User: What is the target, and what is its site like?

Expert: The target is amicyanin, a small copper protein involved in electron transfer, from Alphaproteobacteria. The site lies mostly on loops, with some strand residues, and mixes acidic and basic side chains with nonpolar ones.

User: Here is the target sequence: MSTTTRRQFLQTSLIGGAAALAATTVGRIAQADGHAQAHTVTIKGFTFQPAQLTINAGDTVTFVNGDGAPHTATATNRSFDTGRLGRGASATLQFGAAGRYDYFCEIHPRMKGVLTVV

The starting binder is this nanobody: EVQLVESGGGLVQPGGSLTLSCAASGFTFSDYSMAWYRQAPGKKRELVAYINFERKTYYMKSVKGRFTISRDNAKNSVYLQMNSLRAEDTAVYYCAAKLIGERRYYWGQGTLVTVSS

This is the structural model for those sequences.
Amino acid sequence: MSTTTRRQFLQTSLIGGAAALAATTVGRIAQADGHAQAHTVTIKGFTFQPAQLTINAGDTVTFVNGDGAPHTATATNRSFDTGRLGRGASATLQFGAAGRYDYFCEIHPRMKGVLTVV
Amino acid sequence: EVQLVESGGGLVQPGGSLTLSCAASGFTFSDYSMAWYRQAPGKKRELVAYINFERKTYYMKSVKGRFTISRDNAKNSVYLQMNSLRAEDTAVYYCAAKLIGERRYYWGQGTLVTVSS
């Protein structure tokens, strides 16, 4: 089902604003409305850098090939695959589901990384 | 035209063994990674085993040590040896192929494996 929870405005609680002299908590501190963080994994020297990365669900990861040789970032469970990234190419993927994703380069299978989505 | 034809499915008792075969045609077999996927009723299709062009293999955790994927490039064939079968291995098994480094898979029609007393 594609209908999702309605977004809510972020409200910032002021620390130090506890000088509220009425001394009663009125209402609830507004929950921060999350927005996607962007992360980068650079492929250099036949390695993923960083080789281990933790992100929040909804964040993006851009895989950037800094080598002359072609590479992929391919999940061992095949849940994601950048496809072939030639010299200087990049791909950006969004990760919605929490979990651990071991991945590797399909062209150079000894190149391994781990993405943890919380 | 790319074709993948699975065979070897059937009914087997728990603890038994079965060999699945996949005959491939319509492409240069040695340029492709090959995989077996399975889909149980009401479940998502999931990777079971994968073998790349260099015969490097990867297995899902629940089958590691029990299943062995292999390929014969001279016969354009990929195999899945399934040992110590369990009821939870019951599924339609699909042969899949992708060109190394690309995203698109080609799929076979599937072969049913039923593990039941």

How do they meet?

Expert: All structures here are computed, and every verdict on binding comes from a predicted score for the interface, with nothing measured. Numbering is sequential along each chain, without an antibody scheme.

In the binder's CDR3, Lys98 forms salt bridges with target Asp81 and Glu106, and Glu102 forms one with target Arg84. Tyr50 and Tyr58 of CDR2 rest against target Phe104, while Ser33 of CDR1 hydrogen-bonds to target Glu106. Each step edits the current lead, the best design so far, beginning with this one.

User: What does Y105F do?

Expert: Y105F is inferior to the starting design by the score. Binder Tyr105, in CDR3, only grazes target Arg78, yet removing its hydroxyl leaves no reliable predicted pose. So faint a contact does not explain the result, and the edit is dropped.

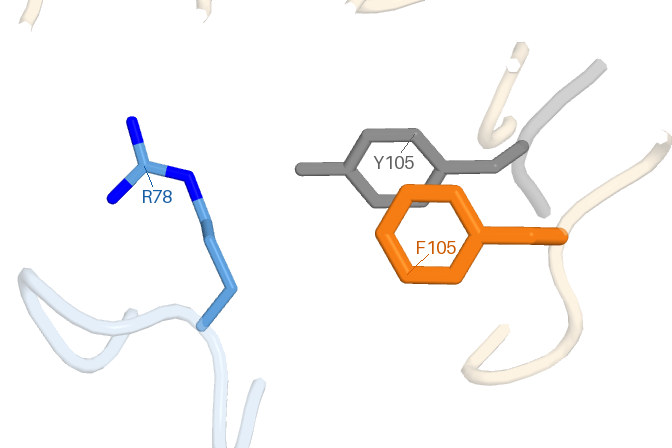
Y105F is shown beside target Arg78, with the old side chain gray, the new one orange and the target residue blue. Here and below, any dashes link polar atoms that lie close in one sampled model; a bond that most other predictions lack is treated as absent in the text.

User: What about N52I, I100F and E102R together?

Expert: By the score, this combination is inferior, so the starting design stays. Binder Asn52 in CDR2 brushes target Pro109, and Ile100 in CDR3 brushes target Glu106 and Ile107. E102R turns the salt-bridge partner of target Arg84 into a like charge. Repulsion is plausible, but the variant cannot be placed with confidence, and any of the edits could contribute.

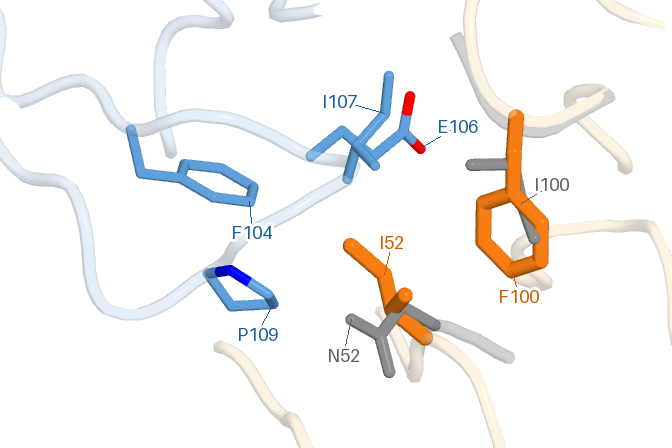
N52I and I100F are laid onto the earlier pose, near target Phe104, Glu106, Ile107 and Pro109.

User: How does G101D fare?

Expert: G101D is far superior by the score and becomes the current lead. Binder Gly101, in CDR3, uses its backbone to hydrogen-bond with target Arg84 and Glu106. Aspartate instead forms a salt bridge with that arginine, whose positive group suits a carboxylate.

The pose also shifts. Binder Tyr37 gains a hydrogen bond to the backbone of target Thr76, binder Leu47 moves from target Asn77 and Arg78 to Thr76 and Phe104, and binder Ser33 loses its bond to target Glu106. The gain probably reflects both the new charge pair and this reseating.

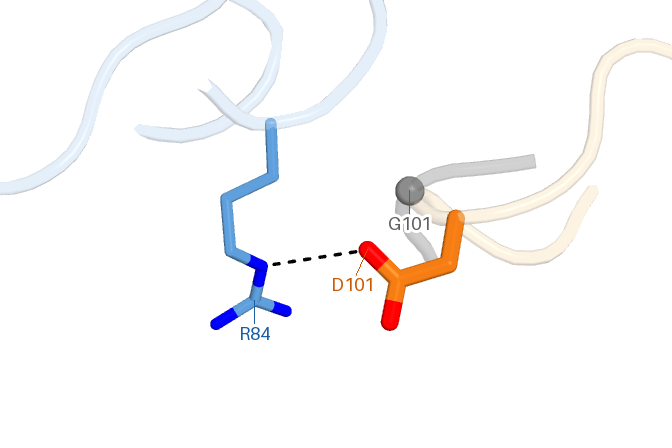
G101D is shown with target Arg84, the old binder laid onto the new pose.

User: What happens with Y58D, I100N and E102K?

Expert: They make a design far inferior by the score, and none is kept. In the current lead, binder Tyr58 lies against target Thr76, Phe104 and Lys112, and binder Ile100 against target Glu106 and Ile107. Binder Glu102 now only skims target Asp81. The variant has no dependable pose, perhaps because polar groups replace packing surfaces, though this step cannot separate that from the charge reversal.

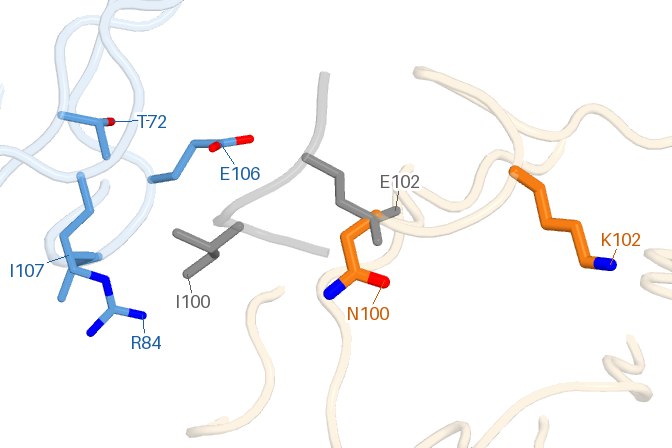
I100N and E102K are overlaid on the earlier pose, with target Thr72, Arg84, Glu106 and Ile107.

User: And E102L alone?

Expert: The score rates E102L far inferior, leaving the current lead in place. Binder Glu102 has just a glancing contact with target Asp81, but with leucine the predicted pose becomes uncertain. The edit removes a negative charge from CDR3; the contacts do not account for so large an effect.

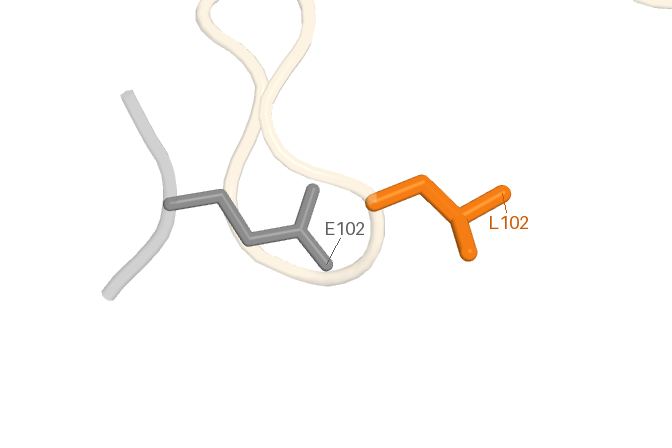
E102L is shown with no target residue close enough to draw.

User: What comes of Y105A?

Expert: Y105A is far inferior by the score and is set aside. In the shifted pose, binder Tyr105 leans on target Arg78, whereas the alanine variant has no convincing placement. An aromatic ring offers arginine a broad face, which a methyl group presumably cannot replace.

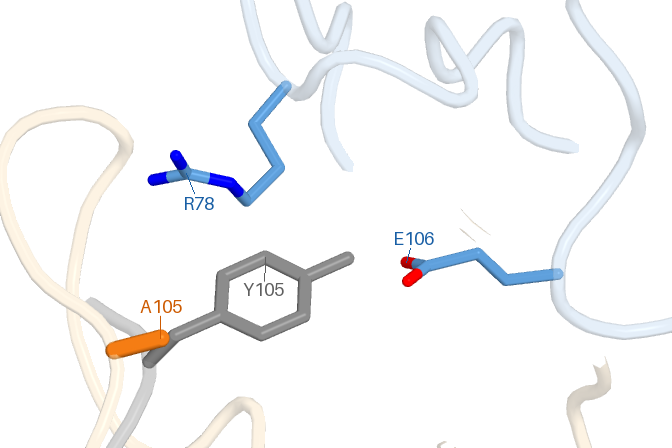
Y105A is laid onto the earlier pose beside target Arg78 and Glu106.

User: How does I100P compare?

Expert: Against the current lead, I100P is far inferior by the score, so isoleucine stays. Binder Ile100 sits against target Glu106 and Ile107, and no trustworthy pose emerges with proline. Proline restricts the backbone and removes its amide hydrogen, so it may distort CDR3 as well as alter the packing.

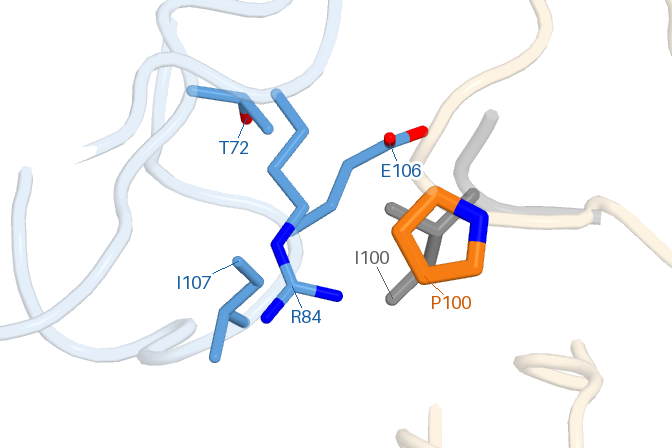
I100P appears among target Thr72, Arg84, Glu106 and Ile107.

User: What do K56D, E102L and Y105F do together?

Expert: Together they are superior by the score, and all three join G101D in the current lead. In CDR2, Asp56 rests on target Pro109 as the lysine does. Binder Leu102 gives up the faint touch on target Asp81 and has no lasting contact, while binder Phe105 keeps a ring against target Arg78. The hydrogen bond from binder Tyr37 to target Thr76 disappears.

E102L and Y105F are each inferior alone, although Y105F is judged on the starting design. K56D might offset the negative charge lost at binder position 102, but it is never tested alone, so the credit belongs to the combination.

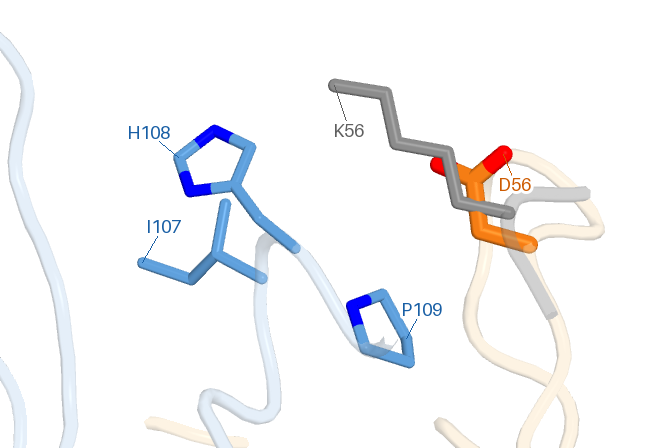
K56D is shown near target Ile107, His108 and Pro109.

User: What about N52R, Y58M and K98H?

Expert: This step is far inferior by the score and is not carried forward. Binder Asn52 hydrogen-bonds to the backbone of target Glu106 and Ile107, binder Tyr58 covers target Thr76, Phe104 and Lys112, and binder Lys98 pairs with target Asp81 and Glu106. The variant lacks a reliable pose. Arginine's bulk, the missing tyrosine ring and histidine's mostly neutral state are all possible causes.

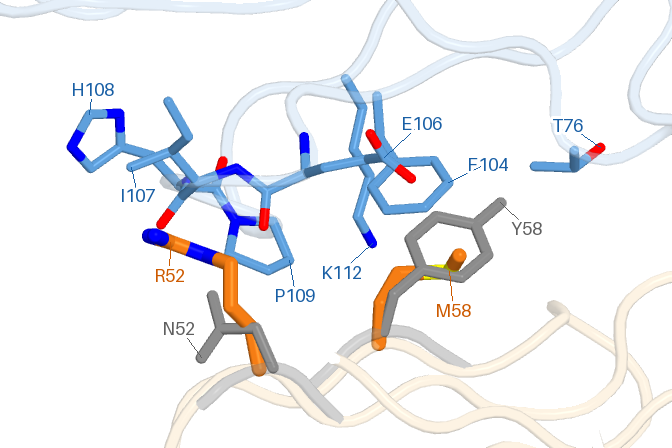
N52R and Y58M are overlaid on the earlier pose, with target residues including Thr76, Phe104, Glu106, Ile107 and Lys112.

User: And K98N by itself?

Expert: By the score, K98N is far inferior, and lysine is retained. Binder Lys98 bridges target Asp81 and Glu106 and also lies along that glutamate. With asparagine, the complex cannot be modelled confidently. A short, neutral amide cannot form those salt bridges, which suggests that reach and positive charge matter here.

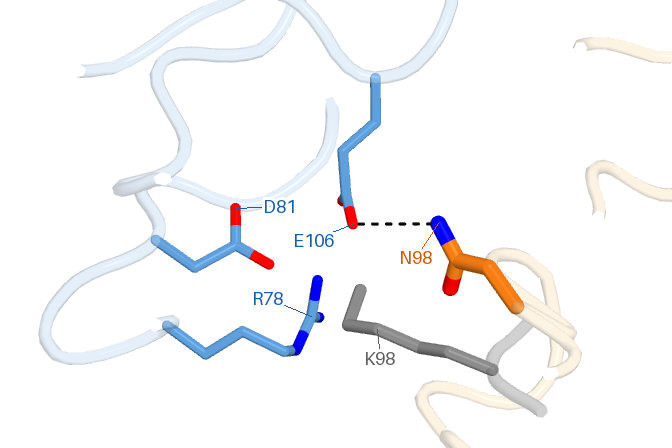
K98N is shown with target Arg78, Asp81 and Glu106.

User: What is the result of I100K?

Expert: I100K comes out far inferior by the score and is discarded. Binder Ile100 contacts target Glu106 and Ile107, while the lysine variant finds no clear pose. Although a lysine could in principle pair with the glutamate, this position seems to favor isoleucine's branched, nonpolar shape.

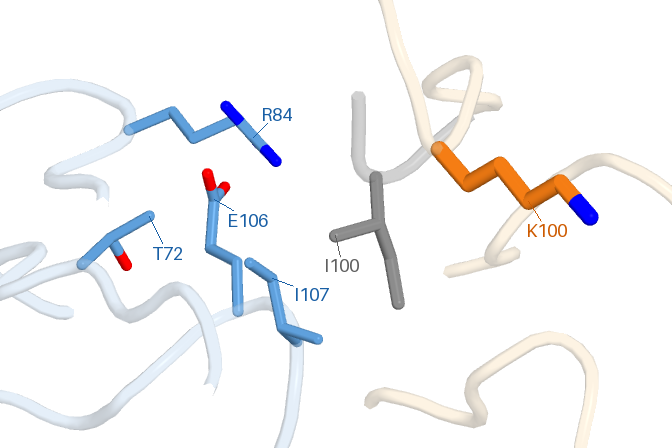
I100K appears beside target Thr72, Arg84, Glu106 and Ile107.

User: How do Y50R, D101S and R103Q fare?

Expert: The trio is far inferior by the score, so the current lead stands. Binder Tyr50 nestles against target Phe104, Glu106 and Pro109 and hydrogen-bonds to the glutamate's backbone. Binder Asp101 pairs with target Arg84, and Arg103 in CDR3 lightly touches target Asp81, Thr82 and Gly83. The variant's placement is uncertain. Losing the ring and the salt bridge could both hurt, but neither loss is isolated.

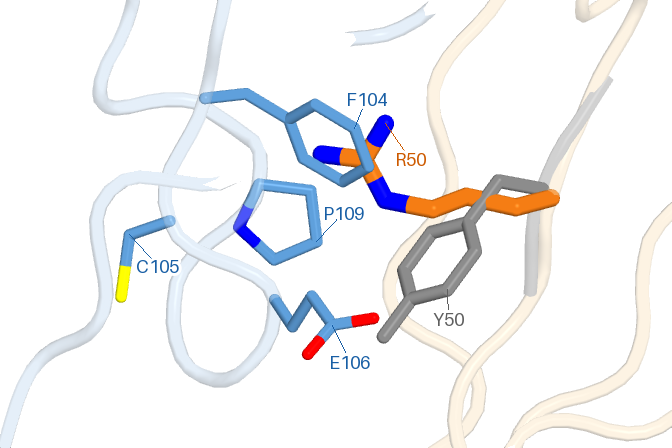
Y50R is laid onto the earlier pose near target Phe104, Cys105, Glu106 and Pro109.

User: What happens with K98R, I100P and D101G?

Expert: The score marks this set far inferior, and it is dropped. K98R keeps the charge facing target Asp81 and Glu106 but changes its shape, I100P alters the packing against target Glu106 and Ile107, and D101G removes the partner of target Arg84. No firm pose results. Earlier steps disfavor the proline and the glycine, so this says little about arginine.

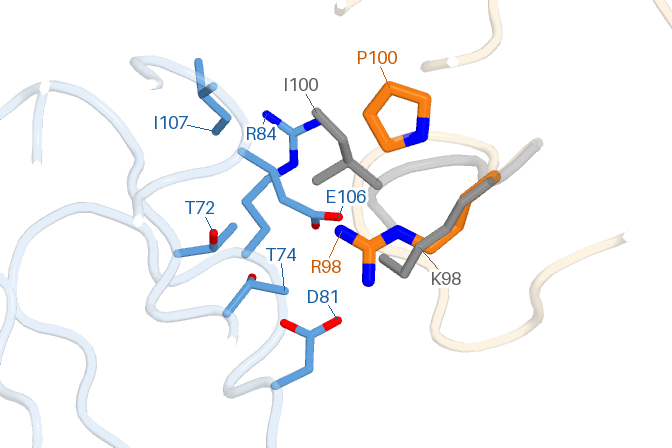
K98R and I100P are overlaid on the earlier pose, with target residues including Asp81, Arg84, Glu106 and Ile107.

User: What does L99E do?

Expert: L99E is superior by the score and enters the current lead. Neither leucine nor glutamate at this CDR3 position keeps a consistent contact with the target, and binder Ile100 loses its packing against target Ile107. The contacts do not explain the gain; an effect on loop shape or overall charge is only a possibility.

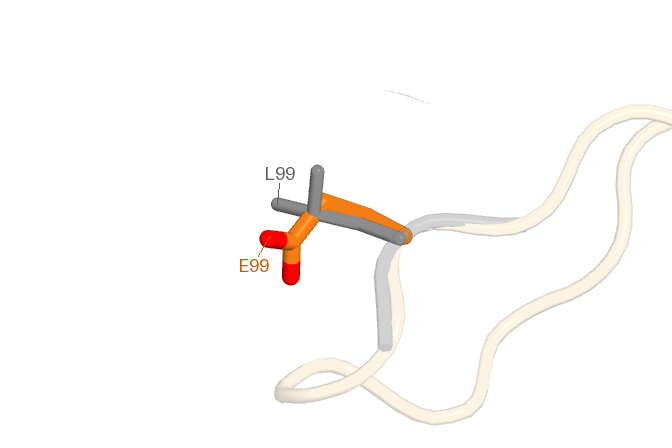
L99E is shown with no target residue near enough to draw.

User: What about N52E, T57A and R103K?

Expert: That design is far inferior by the score, and the current lead is unchanged. Binder Asn52 bonds to the backbone of target Glu106 and Ile107, while Thr57 in CDR2 hardly reaches target Pro109. Binder Arg103 now hydrogen-bonds to the backbone of target Asp81 and Thr82 and rests on target Asp81 and Gly83.

The variant has no dependable pose. Glutamate lacks asparagine's hydrogen-bond donor, and lysine lacks arginine's flat, multi-donor tip, so either could contribute.

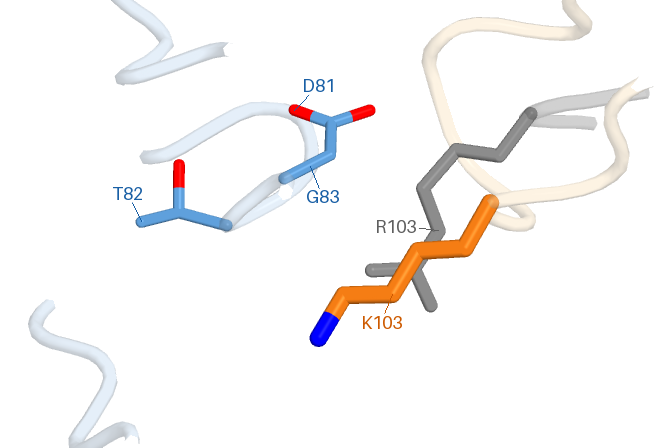
R103K is shown beside target Asp81, Thr82 and Gly83.

User: How do Y50F, N52L and K98R compare?

Expert: By the score they are far inferior, and none is adopted. Y50F and N52L remove polar groups from binder residues that hydrogen-bond to the target backbone around Glu106 and Ile107. K98R puts a bulkier cation at the position bridging target Asp81 and Glu106. No reliable pose is predicted, which suggests that keeping a ring and a charge is not enough, though each edit's share is unknown.

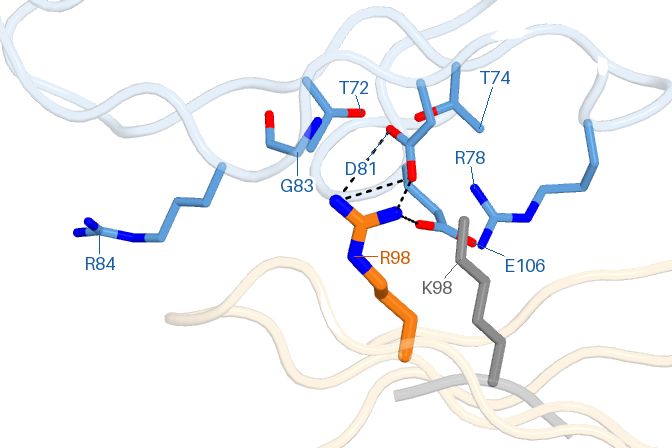
K98R appears with target residues including Arg78, Asp81, Arg84 and Glu106.

User: Which design is best overall?

Expert: The one carrying K56D, L99E, G101D, E102L and Y105F. It is far superior to the start by the score, and its interface is predicted with confidence.

Its sequence is: EVQLVESGGGLVQPGGSLTLSCAASGFTFSDYSMAWYRQAPGKKRELVAYINFERDTYYMKSVKGRFTISRDNAKNSVYLQMNSLRAEDTAVYYCAAKEIDLRRFYWGQGTLVTVSS

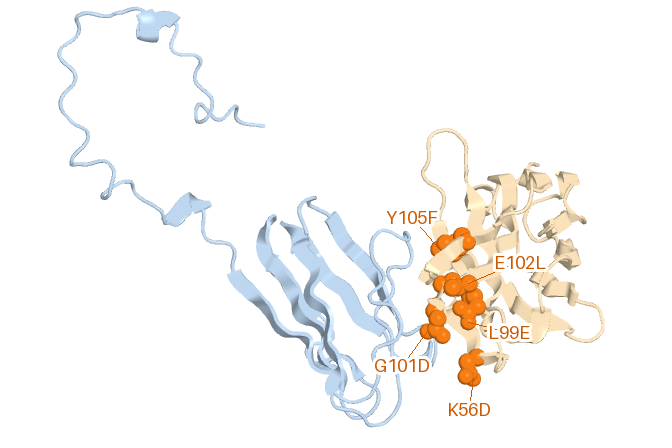
The whole final complex shows the target in pale blue and the binder in pale orange, with side chains that differ from the start as orange spheres.

User: What does this target want from a binder?

Expert: The predictions favor matched charges in CDR3: lysine at 98 for target Asp81 and Glu106, and aspartate at 101 for target Arg84. They also favor binder Ile100 against target Glu106 and an aromatic ring at binder position 105 against target Arg78, which framework Tyr37 and Trp107 also contact.

In CDR2, the modelled interface uses Tyr50 and Tyr58 to cover target Phe104, and Asn52 to hydrogen-bond to the target backbone, as Arg103 does from CDR3. These look worth keeping, although they are only edited in combinations. The favored design also has acids at binder positions 56 and 99, for reasons the contacts leave open.

The predictions argue against a short neutral residue at binder position 98, proline or lysine at 100, and alanine at 105. Leucine at 102 is favored only alongside K56D and Y105F, so it is best not borrowed on its own.